Student: This site on norbelladine synthase mixes greasy side chains with acidic ones, spread mostly over helices and loops. How does a nanobody cover the nonpolar surface without stranding a charge away from water?

The target sequence is: MKGSLSHELEVSLPADQLWQVYSTLRLAQLSAELLPTVISKVEVEEGDGGVGTLLRVTYALGIPGMKYHKERFVKIDHEKRLKEALFVEGGHLDLGFSSYLIRLEILEKGHNSSVIKSTVEYEVDEEHAANASFATTDPFMIIGGAVSEHLLQKKSNCSIMLL

The starting nanobody is: QVQLQESGGGLVQAGGSLRLSCTTSGRTYGILVLSWFRQAPGEEREFVGAIYIFGGFTDYADSVKGRFTISRDNAKNTFYLQMNSLKTEDTAVYYCAAEARRPGNPGEVYIYWGQGTQVTVSS

Predicted complex (target, then binder):
């Protein structure tokens, strides 16, 4: 059984500023720094942040049923501001998903406004078809919210210093 | 920052079913855990179950395991408690709660509460 779902988060930031975070290891670093109650740590097992990078994401204690996952960066398109990561171990794969792909896109809405579009494309084994309900964009909404708040605080502080 | 509103409470006969709803609003992207609690008169508030937003996993108190199910409708910012095979001891005020991170203090979490909805299970 195949499926797809998406979420769009509007943020008051320039697209290139968001993309500098999303296209690099900075997204993973910020996720662990800003969300320690859900992400214990992120480790680079292979690569340098480009295509082929393998990340290990370890979840915080108290999240039942899920200890970690590994994801590989399979696409980074700087012209489209689009990044794709594929789960390769753990996470949803332990629930009978045979494929779990994340697409993160930064869409320009205006000079100082953007949309963070998160898409999950998945395939779940027929034996575990009921588990399709665990496919979710919520983690990326949470990460996007935290990152955008962090960047807006930096922008505000920089403006104060110029006064 | 987060507002919660329960609905769907009422009177039901033992063995029956009821579905509670909790609608979330405000800073919903900060929510990490959505949960249900209940409180019978003269008793302490008791954990019923939770859904962990980051992974989508659920956890339940032993007393309701196999009878109660939590689910979400992301399009409506709503999560549900489906209560089946209800017993008279399930009679309580049911509260939804959200654990949300605090902006600027990543290790700090706030718990926001709904106002509660009465569930009465008659014999």

Tutor: That is the problem each mutation faces. Every structure and every effect on binding here comes from a model's prediction, and none is measured. Residues are numbered sequentially along each chain, with no antibody numbering scheme.

Student: What happens with leucine in place of Pro106, in the binder's CDR3?

Tutor: The starting design has no dependable placement on the target, so none of its residues has contacts to cite. The mutation is computed to be unfavorable. Leucine allows more backbone freedom than proline, but this variant's placement is also uncertain, and no contact explains the result.

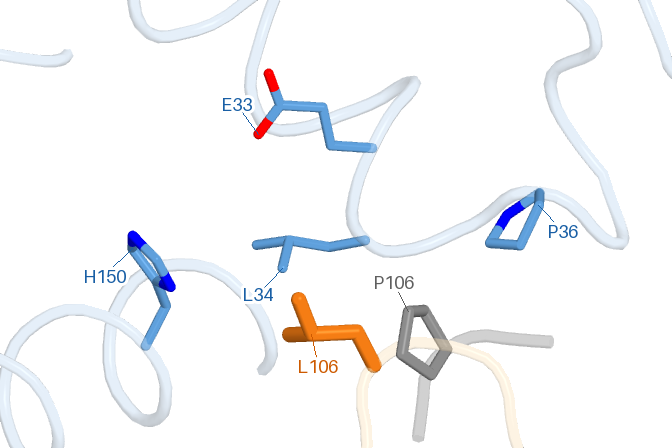
Leucine in place of Pro106, with the old side chain gray, the new one orange, and target residues Glu33, Leu34, Pro36 and His150 blue. Only one of the repeated predictions is pictured each time, with dashes for its possible hydrogen bonds; a bond that most other predictions lack is treated as absent in the text.

Student: And alanine in place of Gly30 with arginine in place of Ile31, both in CDR1?

Tutor: The modelled interface deteriorates relative to the start. A methyl group and a positive charge arrive together, and with the pose unresolved, neither can be singled out.

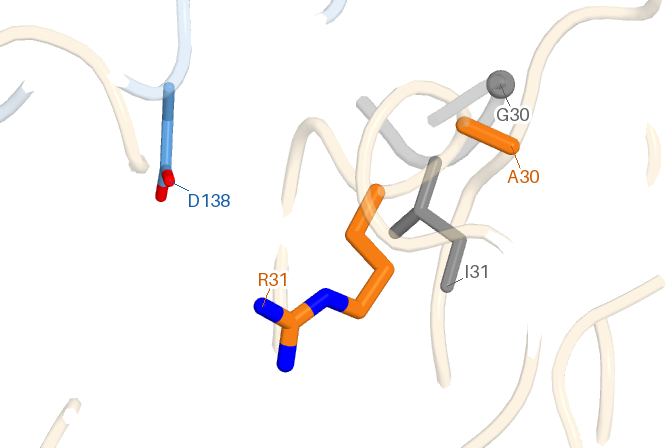
Alanine in place of Gly30 and arginine in place of Ile31, with target Asp138.

Student: What about asparagine in place of Tyr29 in CDR1, plus phenylalanine in place of Arg101 in CDR3?

Tutor: That pair is computed to be unfavorable. One loop loses an aromatic ring while the other trades a charge for one, and no clear binding mode emerges.

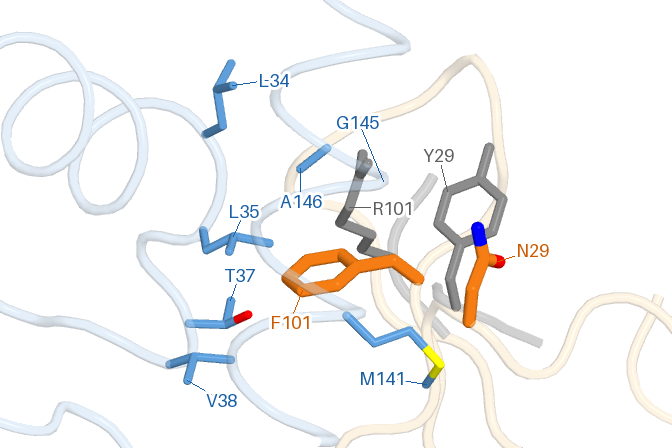
Asparagine in place of Tyr29 and phenylalanine in place of Arg101, with target residues including Leu34, Val38 and Met141.

Student: Suppose there is phenylalanine in place of Asp59 in CDR2, and tyrosine in place of Pro106.

Tutor: The modelled interface deteriorates, so the start remains the current lead. Aromatic rings are common in antibody binding sites, but adding these two does not settle where the nanobody sits.

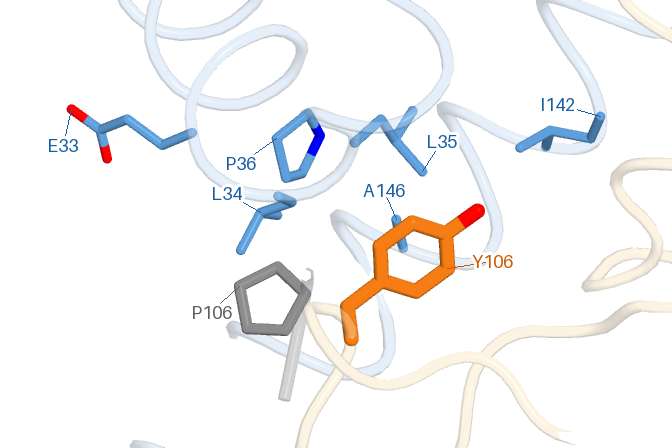
Tyrosine in place of Pro106, with target residues including Leu34, Pro36 and Ile142.

Student: How does tyrosine in place of Arg27 in CDR1 fare, together with leucine in place of Gly56 in CDR2?

Tutor: The combination is computed to be unfavorable. It removes both a charge and a flexible glycine, though without a trustworthy pose the cause stays open.

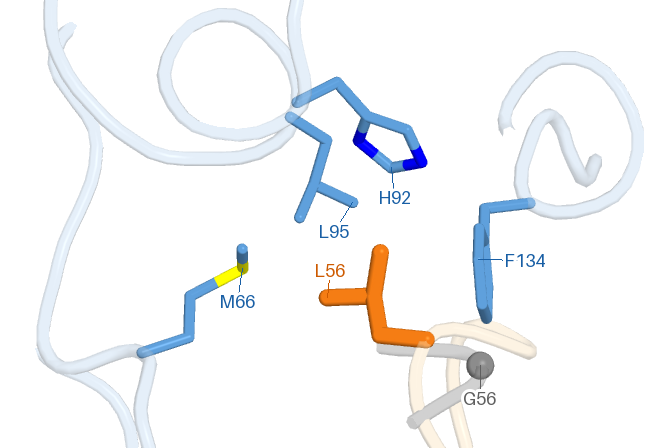
Leucine in place of Gly56, with target Met66, His92, Leu95 and Phe134.

Student: What does alanine in place of Gly104 do on its own, in CDR3?

Tutor: Against the start, the modelled interface deteriorates, and the placement stays uncertain. Glycine permits backbone angles that alanine resists, so loop shape may be involved, but that is conjecture.

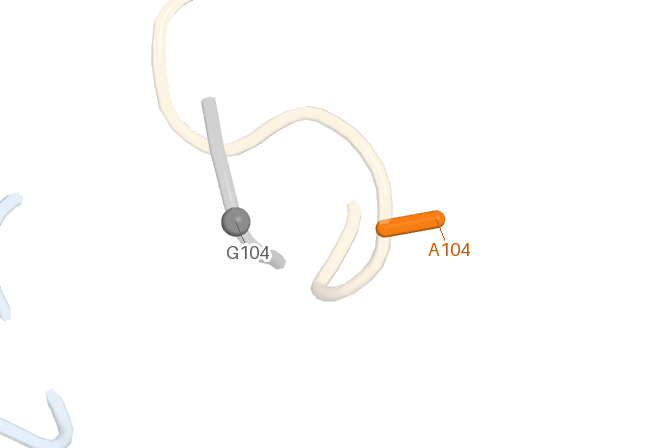
Alanine in place of Gly104, with the old binder laid onto the new pose and no target residue near enough to draw.

Student: And phenylalanine in place of Tyr29?

Tutor: The modelled interface is essentially unchanged, and the mutation is not kept. Only a hydroxyl is removed, but comparing two poorly placed designs says little about its value.

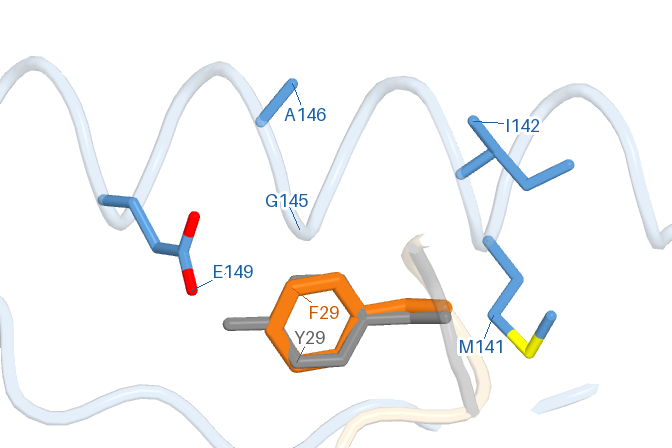
Phenylalanine in place of Tyr29, with target residues including Met141, Gly145 and Glu149.

Student: In CDR2, what comes of arginine in place of Tyr52 and valine in place of Phe54?

Tutor: Together they are computed to be unfavorable. Losing two rings may cost useful packing surface, although there are no reliable contacts to confirm it.

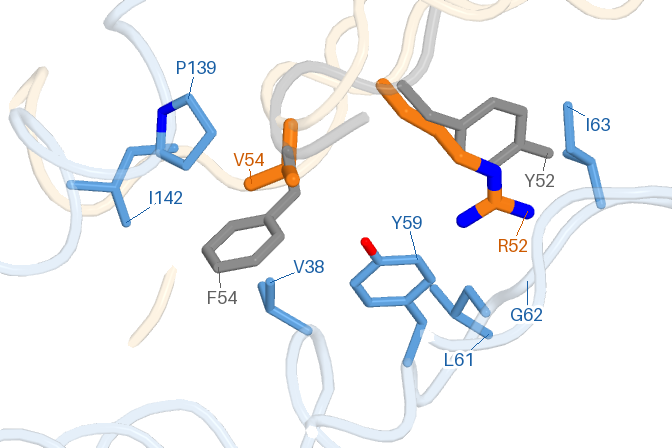
Arginine in place of Tyr52 and valine in place of Phe54, with target residues including Val38, Ile63 and Ile142.

Student: In the same loop, what about valine in place of Phe57?

Tutor: Phe57 has no assignable partners in the starting design. With valine the modelled interface improves, and this variant becomes the current lead. The nanobody now takes a credible pose, with Val57 resting against target Ile63 and Pro64. A compact nonpolar side chain plausibly suits that loop, but with no earlier pose to compare, we cannot conclude that the ring clashes.

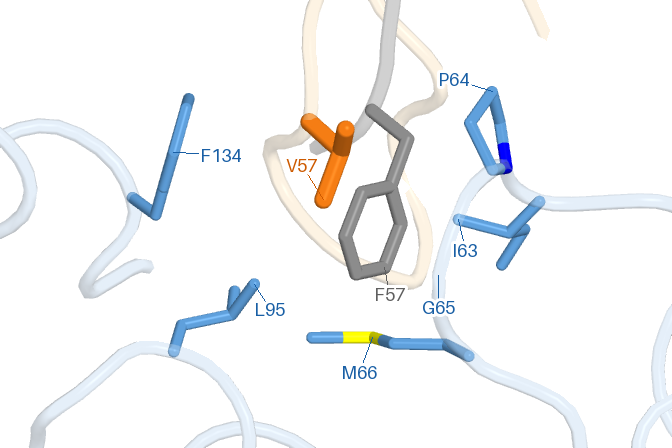
Valine in place of Phe57, with target residues including Ile63, Pro64 and Phe134.

Student: With Val57 carried forward, what does glutamate in place of Phe54 do?

Tutor: In the current lead, Phe54 nestles among target Val38, Ile39, Pro139, Ile142 and Ile143. The modelled interface deteriorates sharply, and the pose is no longer reliable. Those partners are all nonpolar, so a carboxylate would probably give up its water and get nothing in return.

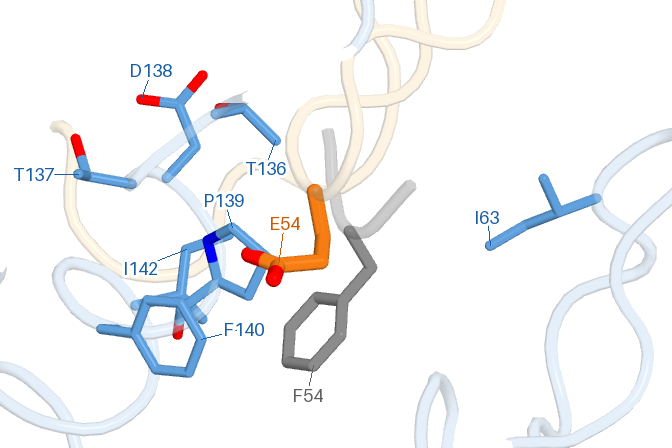
Glutamate in place of Phe54, laid onto the earlier design's pose, with target residues including Asp138, Pro139 and Ile142.

Student: What about aspartate in place of Ile31 and tyrosine in place of Leu32, in CDR1?

Tutor: Ile31 grazes target Ile142, while Leu32 lies against target Val38 and Ile142. This variant is computed to be strongly unfavorable and has no settled placement. Either a charge or a larger ring could disturb that greasy patch, and their effects cannot be separated.

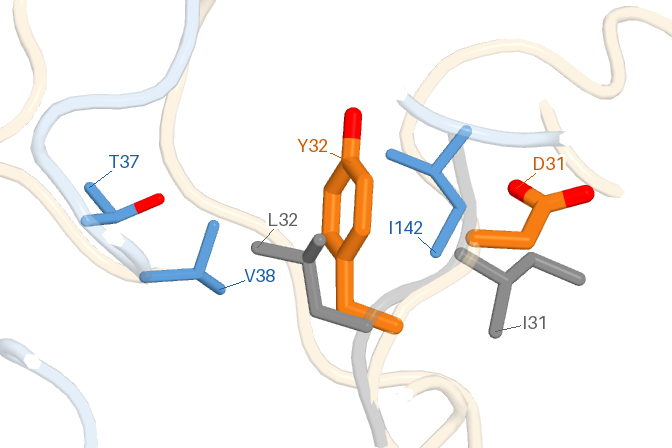
Aspartate in place of Ile31 and tyrosine in place of Leu32, laid onto the earlier design's pose, with target Thr37, Val38 and Ile142.

Student: And serine in place of Gly56?

Tutor: Gly56 only brushes target Phe134 and Thr136. The modelled interface deteriorates greatly, leaving no dependable pose. Such light contacts hardly explain it; perhaps the CDR2 turn needs glycine's flexibility or lacks room for a side chain. The earlier leucine here fits that idea, though it comes paired with another mutation.

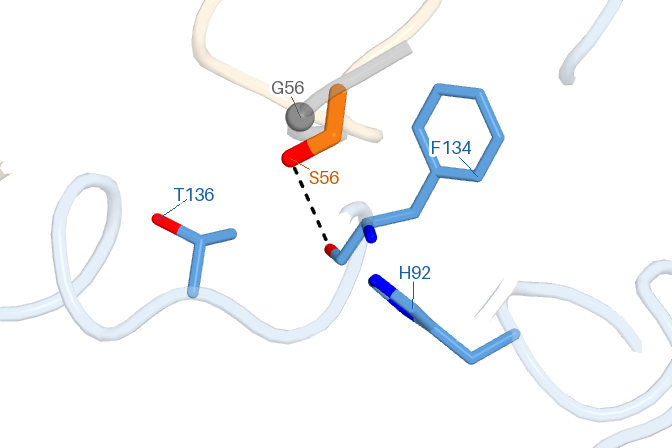
Serine in place of Gly56, with target His92, Phe134 and Thr136.

Student: How does leucine in place of Phe54 compare with the current lead?

Tutor: It replaces the ring lodged in the target's nonpolar cluster around Val38 and Ile142, and is computed to be highly unfavorable. The placement becomes uncertain. Since leucine is also greasy, hydrophobicity alone seems insufficient, and the size or flat face of a ring probably matters.

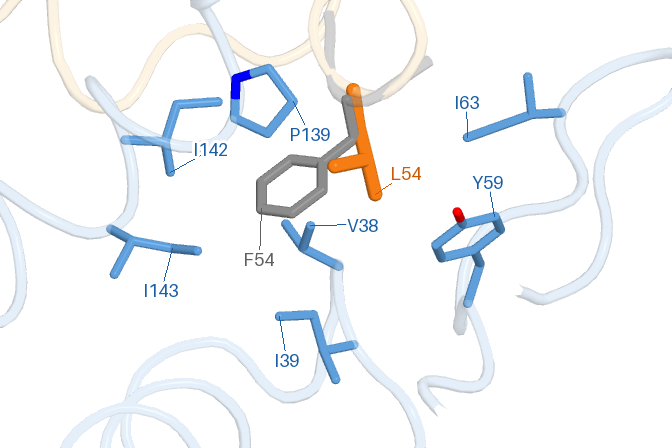
Leucine in place of Phe54, with target residues including Val38, Ile39, Pro139 and Ile143.

Student: Next door, what happens with glutamate in place of Ile53?

Tutor: Ile53 leans on target Asp138 and Ile142. There is a large deterioration in the modelled interface, and no new contacts can be assigned. Glutamate would put a negative charge beside the target's aspartate while giving up nonpolar packing, and both may contribute.

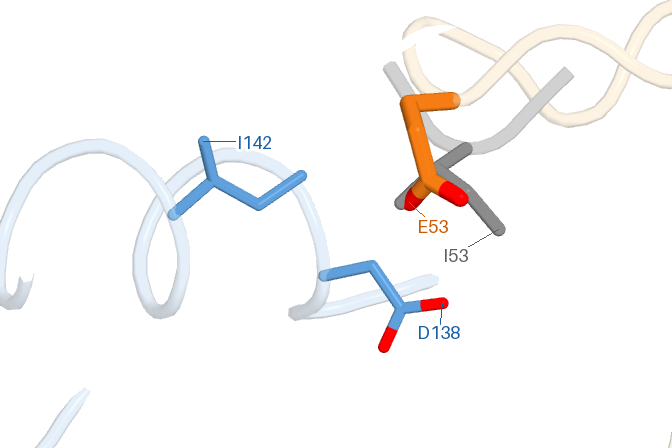
Glutamate in place of Ile53, with target Asp138 and Ile142.

Student: What about serine in place of Gly55, also in CDR2?

Tutor: Gly55 makes a backbone hydrogen bond to target His92. The mutation is computed to be favorable, so Ser55 joins Val57 in the current lead. That hydrogen bond gives way to glancing contacts with target Ile63, Pro64 and Met66. These do not readily account for the gain, though serine may steady a useful loop shape. Notice that the same substitution at neighboring glycines gives opposite outcomes.

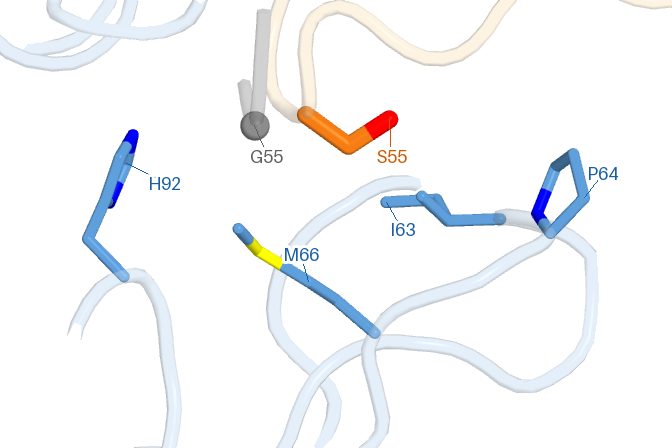
Serine in place of Gly55, with target Ile63, Pro64, Met66 and His92.

Student: On that design, what do valine in place of Ile31 and glutamate in place of Pro106 do?

Tutor: Ile31 still just reaches target Ile142, and Pro106 sits against target Leu34 and Pro36. The modelled interface deteriorates severely, and the pose loses definition. Trading a rigid nonpolar ring for a flexible acid is a plausible cause, but shortening the isoleucine could matter too.

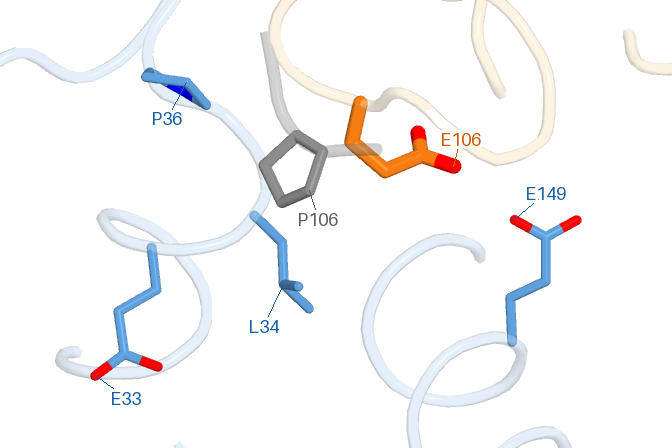
Glutamate in place of Pro106, with target Glu33, Leu34, Pro36 and Glu149.

Student: And tryptophan in place of Ile53?

Tutor: The isoleucine's partners remain target Asp138 and Ile142. Tryptophan is computed to be very unfavorable, with no credible placement. As both an acid and a bulky aromatic fare badly, this position seems to prefer a modest aliphatic side chain.

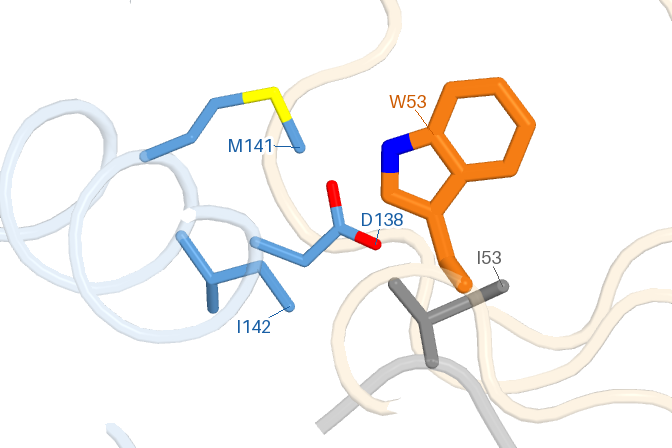
Tryptophan in place of Ile53, laid onto the earlier design's pose, with target Asp138, Met141 and Ile142.

Student: What about tryptophan in place of Phe54, with phenylalanine in place of Val57?

Tutor: In the current lead, Phe54 contacts target Val38, Ile39, Tyr59, Pro139, Ile142 and Ile143, while Val57 rests on target Pro64. The modelled interface improves greatly, and both mutations are kept. Trp54 has the same partners as the ring it replaces, and the restored Phe57 meets target Gly65, Leu95 and Phe134. Elsewhere, binder Arg101 loses its packing against target Leu35.

The larger indole may fill the nonpolar cluster more fully, while Phe57 covers another patch, but neither mutation can take the credit alone. Valine is preferred at binder position 57 in the starting sequence, so the best residue there may depend on its neighbors.

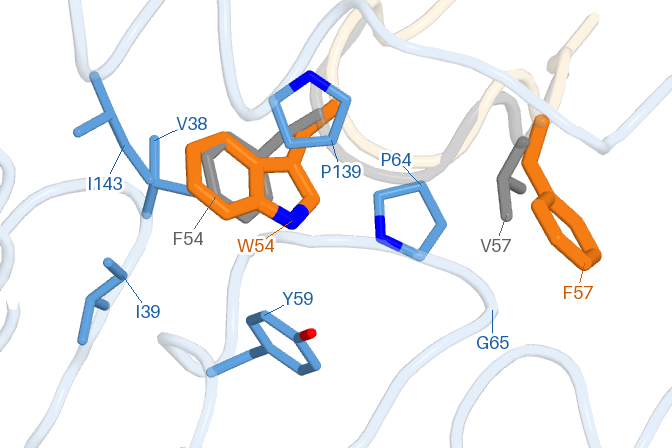
Tryptophan in place of Phe54 and phenylalanine in place of Val57, with target residues including Val38, Tyr59, Pro64 and Pro139.

Student: Which design comes out best overall?

Tutor: That last variant, whose modelled interface is confidently placed and far better than the start's. With Phe57 restored, its only net mutations are tryptophan in place of Phe54 and serine in place of Gly55.

Its sequence is: QVQLQESGGGLVQAGGSLRLSCTTSGRTYGILVLSWFRQAPGEEREFVGAIYIWSGFTDYADSVKGRFTISRDNAKNTFYLQMNSLKTEDTAVYYCAAEARRPGNPGEVYIYWGQGTQVTVSS

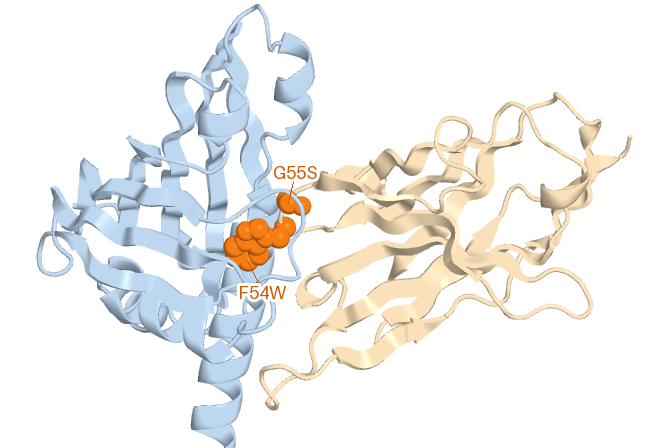
The whole final complex, with the target pale blue, the binder pale orange, and side chains that differ from the start as orange spheres.

Student: So what does this target want from a binder?

Tutor: The predictions favor an interface built around CDR2, with a large aromatic at binder position 54 in the target's cluster around Val38, Pro139 and Ile142. Binder Ile53 and Leu32 add aliphatic packing on target Ile142. Serine is favored at 55, where in the final model it hydrogen bonds to the backbone of target Pro64 and touches target Met66, and glycine is favored at 56. Position 57 takes a nonpolar residue, phenylalanine when alongside Trp54 and Ser55. Binder Tyr52 covers target Pro64, and binder Pro106 covers target Leu34 and Pro36.

The target's acids find polar partners in that model. Binder Arg27 and Arg101 form salt bridges with target Glu149, which also accepts a hydrogen bond from binder Tyr29, and the binder's framework Arg72 pairs with target Asp138. No variant isolates those bonds in a well-defined pose, so their importance is less certain.

The predictions argue against acids at binder positions 53 and 54, a smaller aliphatic at 54, tryptophan at 53, a side chain at 56, and replacing Pro106. They favor closely fitted nonpolar side chains at the center, with arginines meeting the acids around it.